A single tryptophan stood at one end of the binding site, the only aromatic side chain on a largely helical surface of a phasin domain-containing protein from an unclassified Erythrobacter. That protein was the target of a 66-residue minibinder.

Target sequence: MSALPPDDMRRLRQSAFAARHPIDSMIERWQAIAANSANVAKLAGLKDATSLHHPDAFVAALDQASEWQRELAWQGVEDIEALVQSGMAALDVLHARGQDPQVPAIALWRELDAAQRSVMTMLEAL

Starting binder: MPLTPPDAEARRQFRRERKRRRIARGLIVLLLLLLAMADGDGDGEEALEVIRDVIEEIIEIALDDD

Predicted structure:
């Protein structure tokens, strides 16, 4: 089932998420980010890496968030999704070239964790 | 409704962090493309075009007034 080129599949997924999203869409995207971060942690050899930003905390923070906070959260979610895609592509290139991806995977995981913390800190501001 | 001073500071801090992360992502992509170029001589023109596009995007992010 690979009738579409990979770039077209990426654009279709991006188009589905690029429409102005209701809160439910943003929650789904955050859950996917957490799952992808766990996969990166696995590649990094971090067996006990857990998301400190449980989806319930994100949901609660969005529920209390102001309009400007929700706009910034949407931008943050989009940025984290782009970071996951770019970082995983880089890890795939290293792996294909016979390089051990573990050290770069640790670095990617730390950036993903920091980005998620940045969104949560902004949402929980006052 | 005007932002309180703590809200304004939180907004500015998030925008600064976001800008740094978007530049970092662009640099990661650029590094990936340079690594791909180092392995394949026949792909130089295609890789240079993509590298130019990435550099232009990084410059646009750097000039963003948040």
């Amino acid at each position: 089932m690979s009738a579409l080129p990979p770039d077209d599949m990426r654009r279709l997924r991006q188009s589905a998420f690029a429409a102005r999203h209701p809160i439910d869409s943003m929650i789904e995207r955050w859950q996917a980010i957490a799952a992808n971060s766990a996969n990166v942690a696995k590649l990094a050899g971090l067996k006990d890496a857990t998301s400190l930003h449980h989806p319930d905390a994100f949901v609660a923070a969005l529920d209390q968030a102001s309009e400007w906070q929700r706009e910034l959260a949407w931008q943050g979610v989009e940025d984290i999704e782009a970071l996951v895609q770019s970082g995983m592509a880089a890890l795939d290139v290293l792996h294909a070239r016979g390089q051990d991806p573990q050290v770069p995977a640790i670095a990617l995981w730390r950036e993903l964790d920091a980005a998620q913390r940045s969104v949560m800190t902004m949402l929980e501001a006052l | 409704m005007p932002l309180t001073p703590p809200d304004a500071e939180a907004r500015r801090q998030f925008r600064r962090e976001r800008k740094r992360r978007r530049i970092a992502r662009g640099l990661i992509v650029l590094l990936l493309l340079l690594l791909a170029m180092a392995d394949g001589d026949g792909d130089g023109e295609e890789a240079l075009e993509v590298i130019r596009d990435v550099i232009e995007e990084i410059i646009e992010i750097a000039l963003d007034d948040d």

All structures were predicted, and every effect came from comparing modelled interfaces, with nothing measured.

The starting binder laid one long helix along the site, from target Trp68 to target Arg97. Every residue numbered 68 or higher below belongs to the target, and the rest to the binder. Each mutant was made from and compared with the best design so far, called the reference.

The first mutant was Glu17Asp/Ala24Leu. Glu17 had leaned on target Ser118 and hydrogen-bonded to it, while Ala24 had no steady partner. Predicted binding was stronger, and both replacements entered the reference. Asp17 kept the hydrogen bond, and Leu24 reached Leu83 and Glu111. The larger side chain plausibly covered surface that alanine had left open, although neither replacement was tested alone.

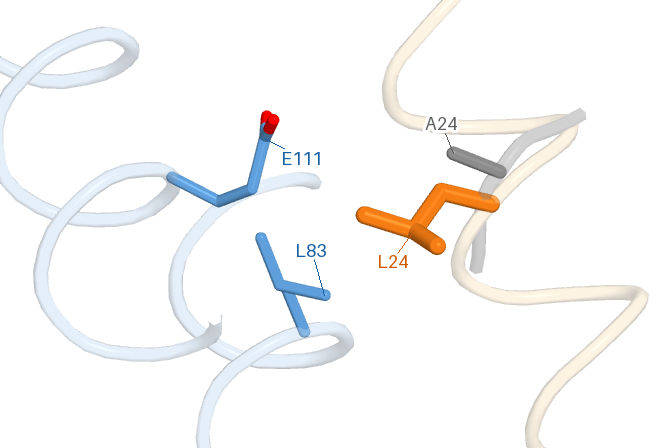
Ala24Leu beside target Leu83 and Glu111, with the old side chain in gray, the new one in orange and target residues in blue. Only one of the repeated predictions is pictured each time, with dashes for its possible hydrogen bonds; the text counts only contacts that most of the models share.

Asp39Tyr exchanged the aspartate that formed a salt bridge with target Arg97 for an aromatic residue. The mutant underperformed in silico and was dropped. Tyr39 found no lasting contact, and farther along the helix Leu24 lost Leu83 and Arg25 lost its hydrogen bond to Ser86. The charge pair probably helped hold this end of the helix in position.

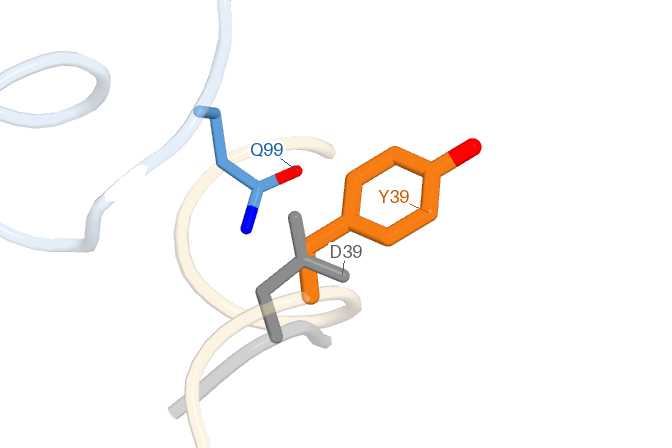
Asp39Tyr near target Gln99, with the old binder laid onto the new pose.

Arg18 lay against target Gln75 and Asp79 and made a salt bridge with the latter. With Arg18Lys, predicted binding was weaker, so arginine stayed. The mutant could not be placed reliably on the target, leaving no contacts to interpret. Since lysine preserved the charge, the position may have needed the reach of arginine or its broad, hydrogen-bonding guanidinium group.

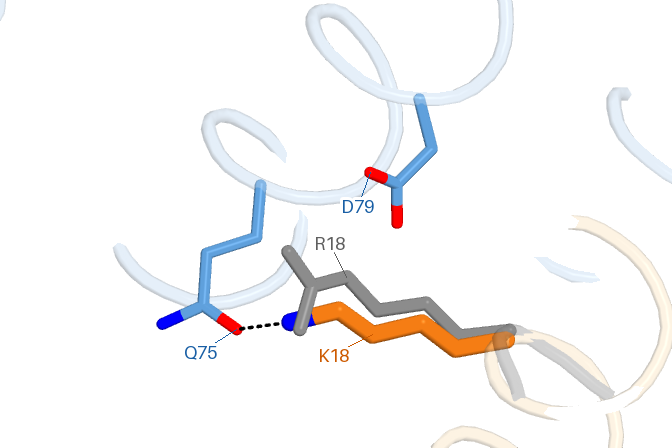
Arg18Lys with target Gln75 and Asp79.

Asp7Glu added a methylene group to a side chain that rested on target Trp68. This was predicted to be advantageous and was carried forward. Glu7 touched Leu126 as well as the tryptophan, suggesting that extra length let it span the two without a change of charge.

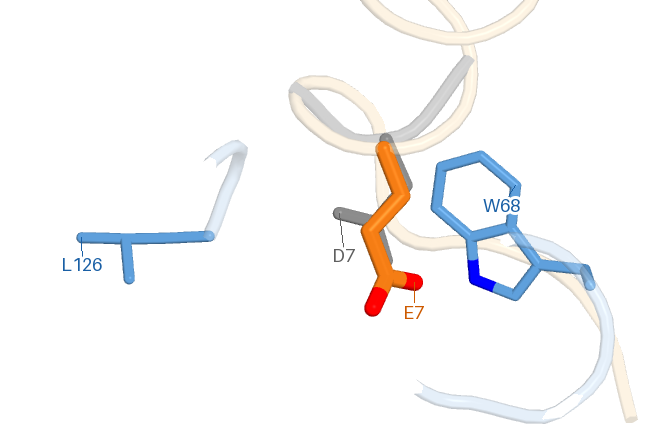
Asp7Glu with target Trp68 and Leu126.

In Arg25Tyr, the original arginine had stretched across target Ala82 and Leu83 and formed a hydrogen bond with Ser86. The replacement was predicted to be damaging and was not kept. Tyr25 met Ala82 and Ser86, but had neither the Leu83 contact nor the hydrogen bond. A rigid, neutral ring seemed to suit this surface less well than a long, flexible, positively charged chain.

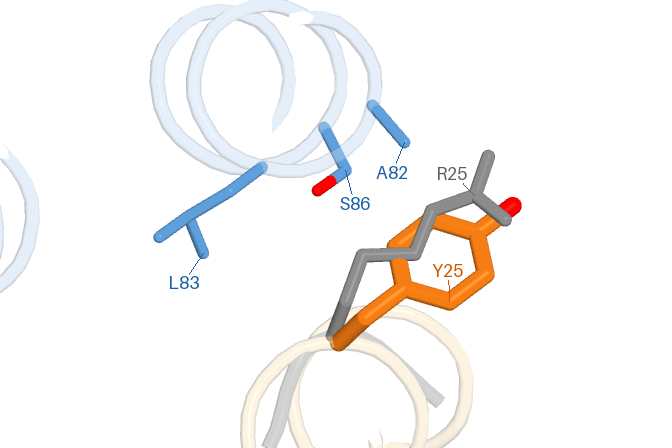
Arg25Tyr with target Ala82, Leu83 and Ser86.

Leu31Phe enlarged a residue that had made no consistent contact with the target. The mutant outperformed the reference in silico and took its place. Phe31 settled against Ala90, and binder Leu35, one turn along, gained a contact with Arg97. An alanine leaves room on the face of a helix, and the ring probably filled some of it.

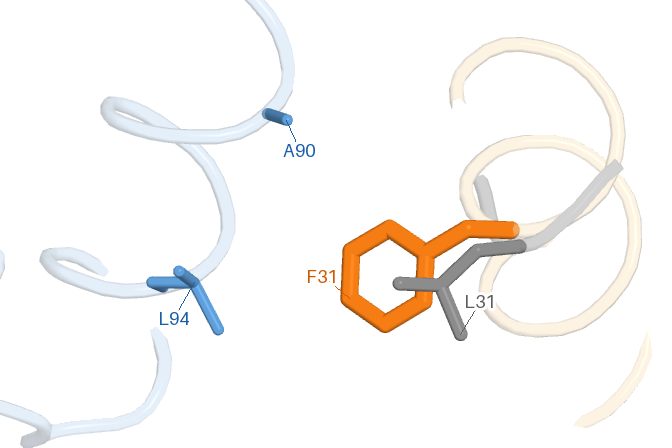
Leu31Phe with target Ala90 and Leu94.

Glu7Asp/Arg18His shortened the glutamate on target Trp68 and removed the arginine that engaged Gln75 and Asp79. Predicted binding was far weaker, and the reference stood. Asp7 still met Trp68, but His18 only grazed Gly76, Asp79, Ala115, Ser118 and Val119, and binder Asp17 no longer rested against Ser118. Histidine is shorter than arginine and mostly neutral, so the lost salt bridge was a likely cause, compounded by reversal of the earlier gain at position 7.

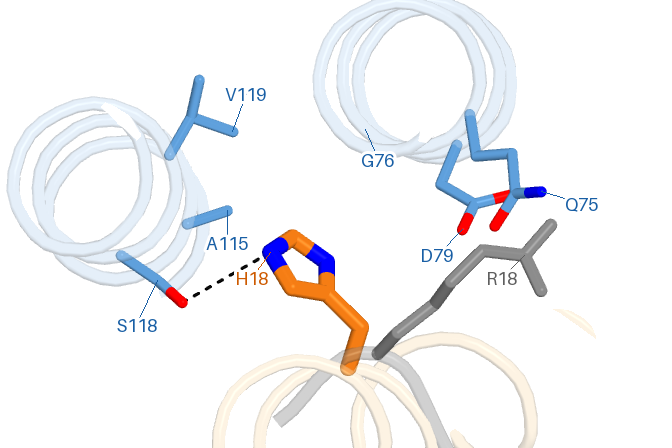
Arg18His among target Gln75, Gly76, Asp79, Ala115, Ser118 and Val119.

Ala10Val altered a residue that merely brushed target Met122 and Ala125. It was predicted to be tolerated, with little change either way, and the reference kept alanine. Val10 made fuller contact with both residues and with Trp68. The contacts did not explain why this added packing brought no clear gain.

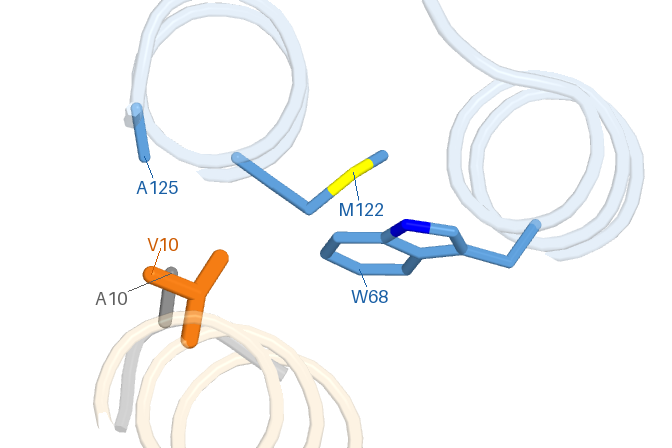
Ala10Val with target Trp68, Met122 and Ala125.

Arg21Lys/Arg25Leu/Leu32Asp changed three interface residues together. Arg21 had paired with target Glu111 and lain over Ala114 and Ala115, Arg25 had engaged Ala82, Leu83 and Ser86, and Leu32 had covered Ala89, Ala90 and Val93. The mutant underperformed by a wide margin in silico and was discarded. Lys21 touched Asp79 and Ala115, Leu25 retained only Ala82, and Asp32 skimmed Ser86 and Ala90. Placing a carboxylate over a nonpolar patch was probably costly, though the other two replacements may have contributed.

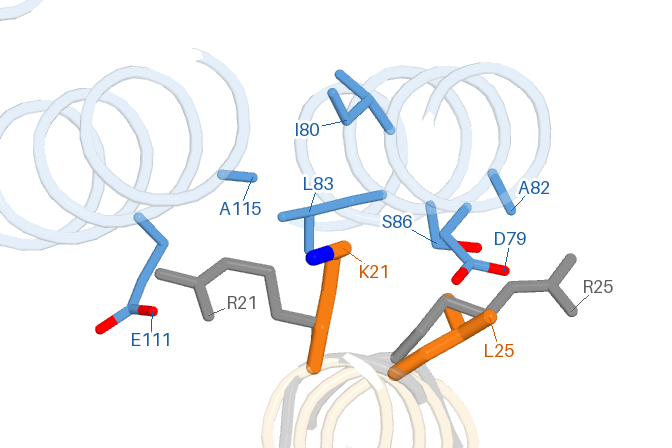
Arg25Leu and Arg21Lys with target Asp79, Ala82, Leu83, Ser86, Glu111 and Ala115.

Ile28 sat on target Ser86 and Gly87. Ile28Glu was predicted to be severely damaging, and isoleucine was retained. The binder shifted, leaving Glu28 in faint contact with Ala107, while Leu24 came away from Leu83 and Glu111 and Asp17 lost its packing against Ser118. Glycine allows another helix to approach closely, and a charged group would probably have had to shed water there with no compensating partner.

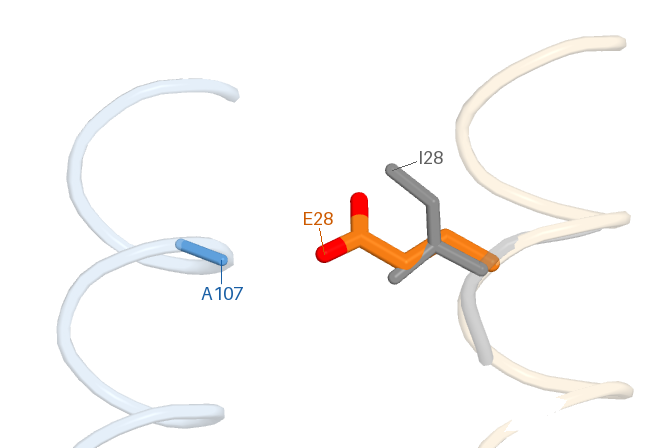
Ile28Glu near target Ala107, with the old binder laid onto the new pose.

Next came Glu7Leu/Phe14Met/Leu32Val. Glu7 had touched target Trp68, Phe14 had nestled among Leu72, Ser118, Val119 and Met122, and Leu32 had lain on Ala89, Ala90 and Val93. Predicted binding was much weaker, and none of the three was adopted. No trustworthy arrangement of the complex emerged. Loss of the aromatic ring and shortening of the leucine may have left two hydrophobic patches underfilled, but the effects could not be separated.

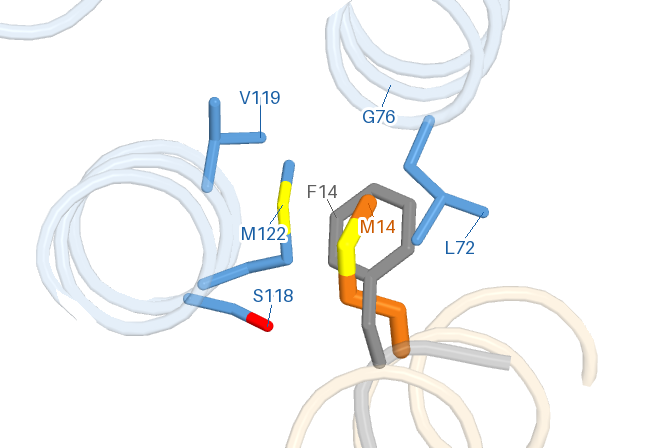
Phe14Met with target Leu72, Gly76, Ser118, Val119 and Met122.

Ala10Gln/Arg25Asn/Asp39Trp replaced the alanine at the edge of target Met122 and Ala125, the arginine on Ala82, Leu83 and Ser86, and the aspartate paired with Arg97. In silico it greatly underperformed the reference, which remained in place. Gln10 scarcely reached Trp68 and Ala125, Asn25 touched Leu83, and Trp39 met Gln99. The binder had moved, bringing Ile28 to Glu111, Val29 to Ser86 and Leu32 to Pro104, while separating Arg11 from Leu72 and Asp17 from Ser118. These new contacts apparently could not make up for the lost salt bridge and hydrogen bonds.

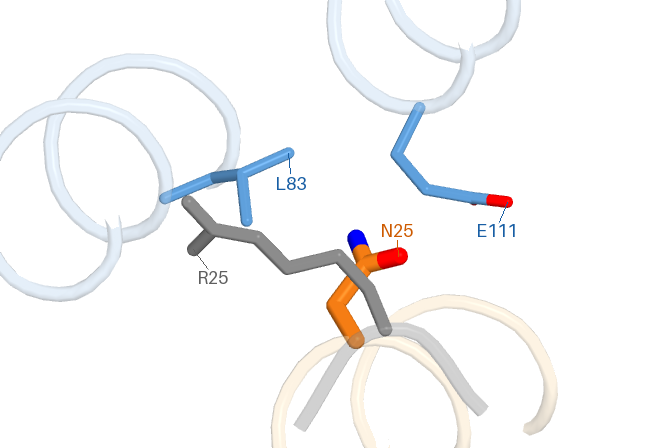
Arg25Asn with target Leu83 and Glu111, the old binder laid onto the new pose.

In Leu3Tyr/Leu24Ile/Arg25Met, the loop residue Leu3 had contacted target Trp68, Leu24 had spanned Leu83 and Glu111, and Arg25 had met Ala82, Leu83 and Ser86. The combination was predicted to be highly damaging and was set aside. Tyr3 stayed on Trp68, but Ile24 kept only Glu111 and Met25 only Ala82. Both helix positions had thus let go of Leu83, a plausible reason for the decline, although no single replacement could be blamed.

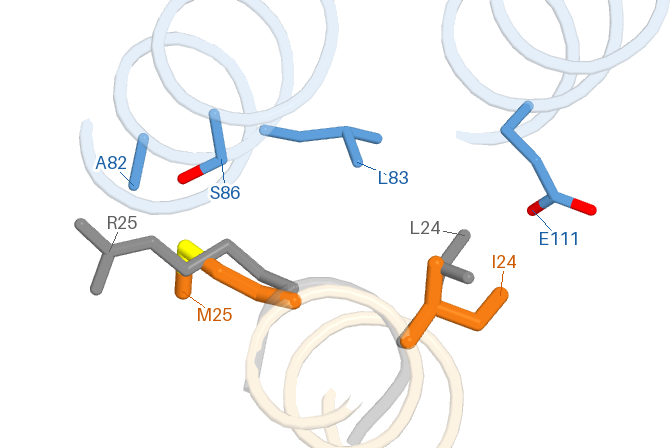
Arg25Met and Leu24Ile with target Ala82, Leu83, Ser86 and Glu111.

Leu24Glu/Asp39Gly changed the leucine against target Leu83 and Glu111 along with the salt-bridge partner of Arg97. Far weaker binding was predicted, so the reference was unchanged. Neither new residue held a steady contact, and the binder moved, parting Asp17 from Ser118 and Arg25 from Ala82. Glu24 may have been repelled by Glu111, while glycine removed a charge pair and could have loosened the helix.

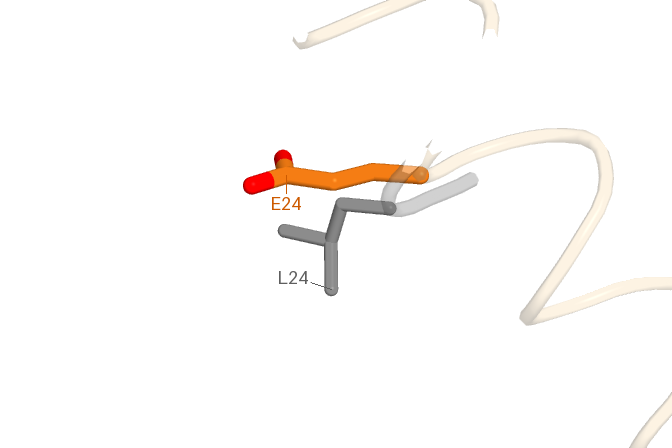
Leu24Glu with the old binder laid onto the new pose and no target residue near enough to draw.

Ala10Val/Arg21Thr/Arg25Lys revisited three positions. Ala10 had lightly touched target Met122 and Ala125, Arg21 had formed a salt bridge to Glu111 beside Ala114 and Ala115, and Arg25 had crossed Ala82 and Leu83 with a hydrogen bond to Ser86. Predicted binding was stronger, and this mutant became the reference. Val10 contacted Trp68, Met122, Ala125 and Leu126, Thr21 met Asp79 and Leu83, and Lys25 kept Ala82 and Leu83. Binder Arg18 gained a hydrogen bond to Gln75 and lost its packing against Asp79, though not the salt bridge, while Arg11 left Trp68.

The bonds from position 21 to Glu111 and from position 25 to Ser86 were therefore dispensable in this setting. Fuller coverage of Leu83 may have helped. Because Ala10Val alone had changed little, the gain probably involved one or both of the other replacements, perhaps in concert with the valine.

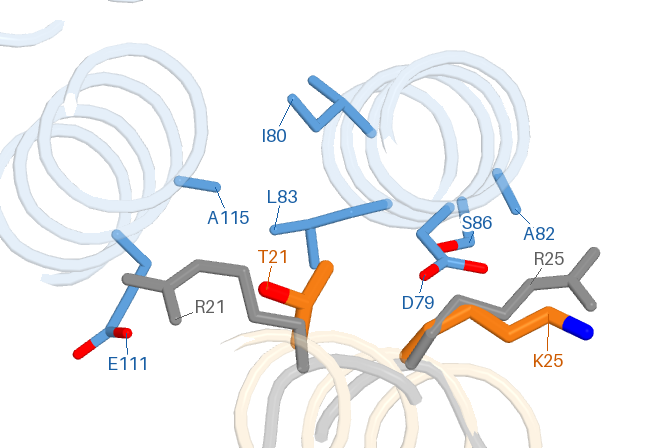
Arg21Thr and Arg25Lys with target Asp79, Ala82, Leu83, Ser86, Glu111 and Ala115.

Arg11Lys swapped one basic residue for another where the arginine lay against target Leu72. Predicted binding was essentially unchanged, and arginine stayed. Lys11 made the same contact, which presumably required only the aliphatic stem that both side chains offer.

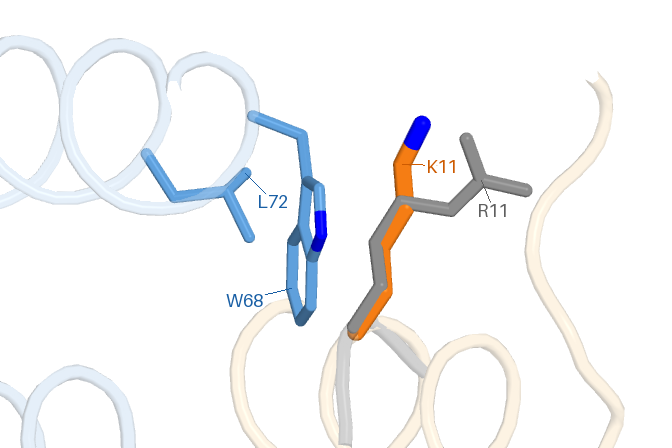
Arg11Lys with target Trp68 and Leu72.

Pro6Ala replaced a proline near the start of the helix that made glancing contact with target Leu126. It was predicted to be tolerated but brought no clear advantage and was not kept. Ala6 touched Leu126 just as lightly, suggesting that this position contributed little to the interface.

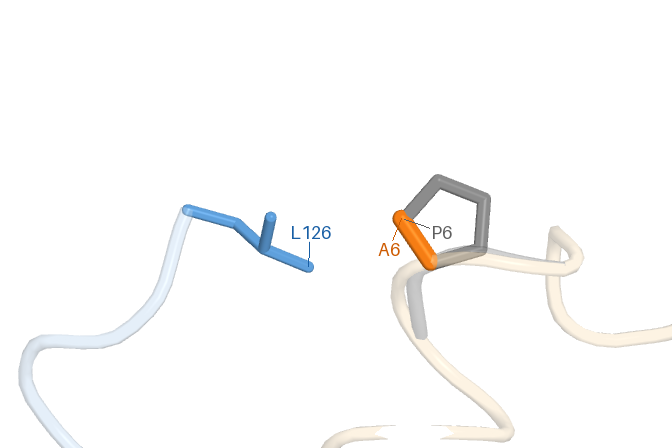
Pro6Ala with target Leu126.

The best design overall carried Asp7Glu/Ala10Val/Glu17Asp/Arg21Thr/Ala24Leu/Arg25Lys/Leu31Phe. Its predicted binding was far stronger than that of the starting binder, and its interface was modelled with confidence.

Final binder: MPLTPPEAEVRRQFRRDRKRTRILKGLIVLFLLLLAMADGDGDGEEALEVIRDVIEEIIEIALDDD

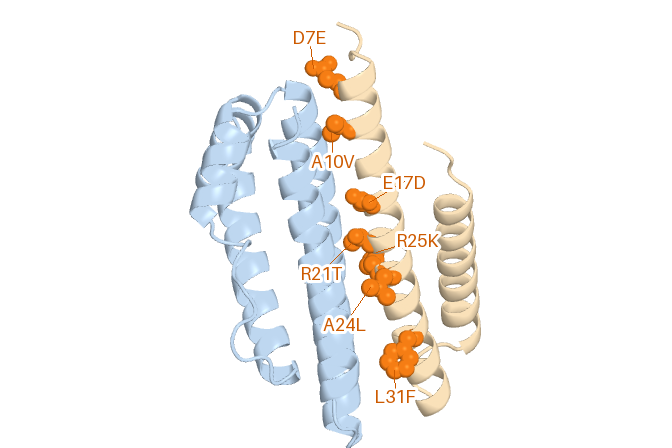
The whole final complex, with the target in pale blue, the binder in pale orange and side chains that differ from the start as orange spheres.

The predictions favored a long helix with a largely nonpolar contact face and a few well-placed polar groups. Around target Trp68, they preferred glutamate to aspartate at position 7 and accepted valine at 10, alanine at 6 and lysine at 11. Phe14 occupied the patch formed by Leu72, Val119 and Met122, and Asp17 hydrogen-bonded to Ser118. In the middle, Thr21, Leu24 and a long, basic side chain at 25 together covered Leu83. Beyond them, the bulky hydrophobic residues Ile28, Phe31 and Leu32 fitted over the mostly small side chains from Ser86 to Val93. Two salt bridges were supported by single replacements: arginine at 18 facing Asp79, where even lysine fell short, and aspartate at 39 facing Arg97.

The predictions most clearly disfavored giving up either of those two residues, or placing glutamate at 28 or tyrosine at 25. On the less direct evidence of combined mutants, they also favored keeping the ring at 14, avoiding acidic side chains at 24 and 32, and leaving target Leu83 well covered.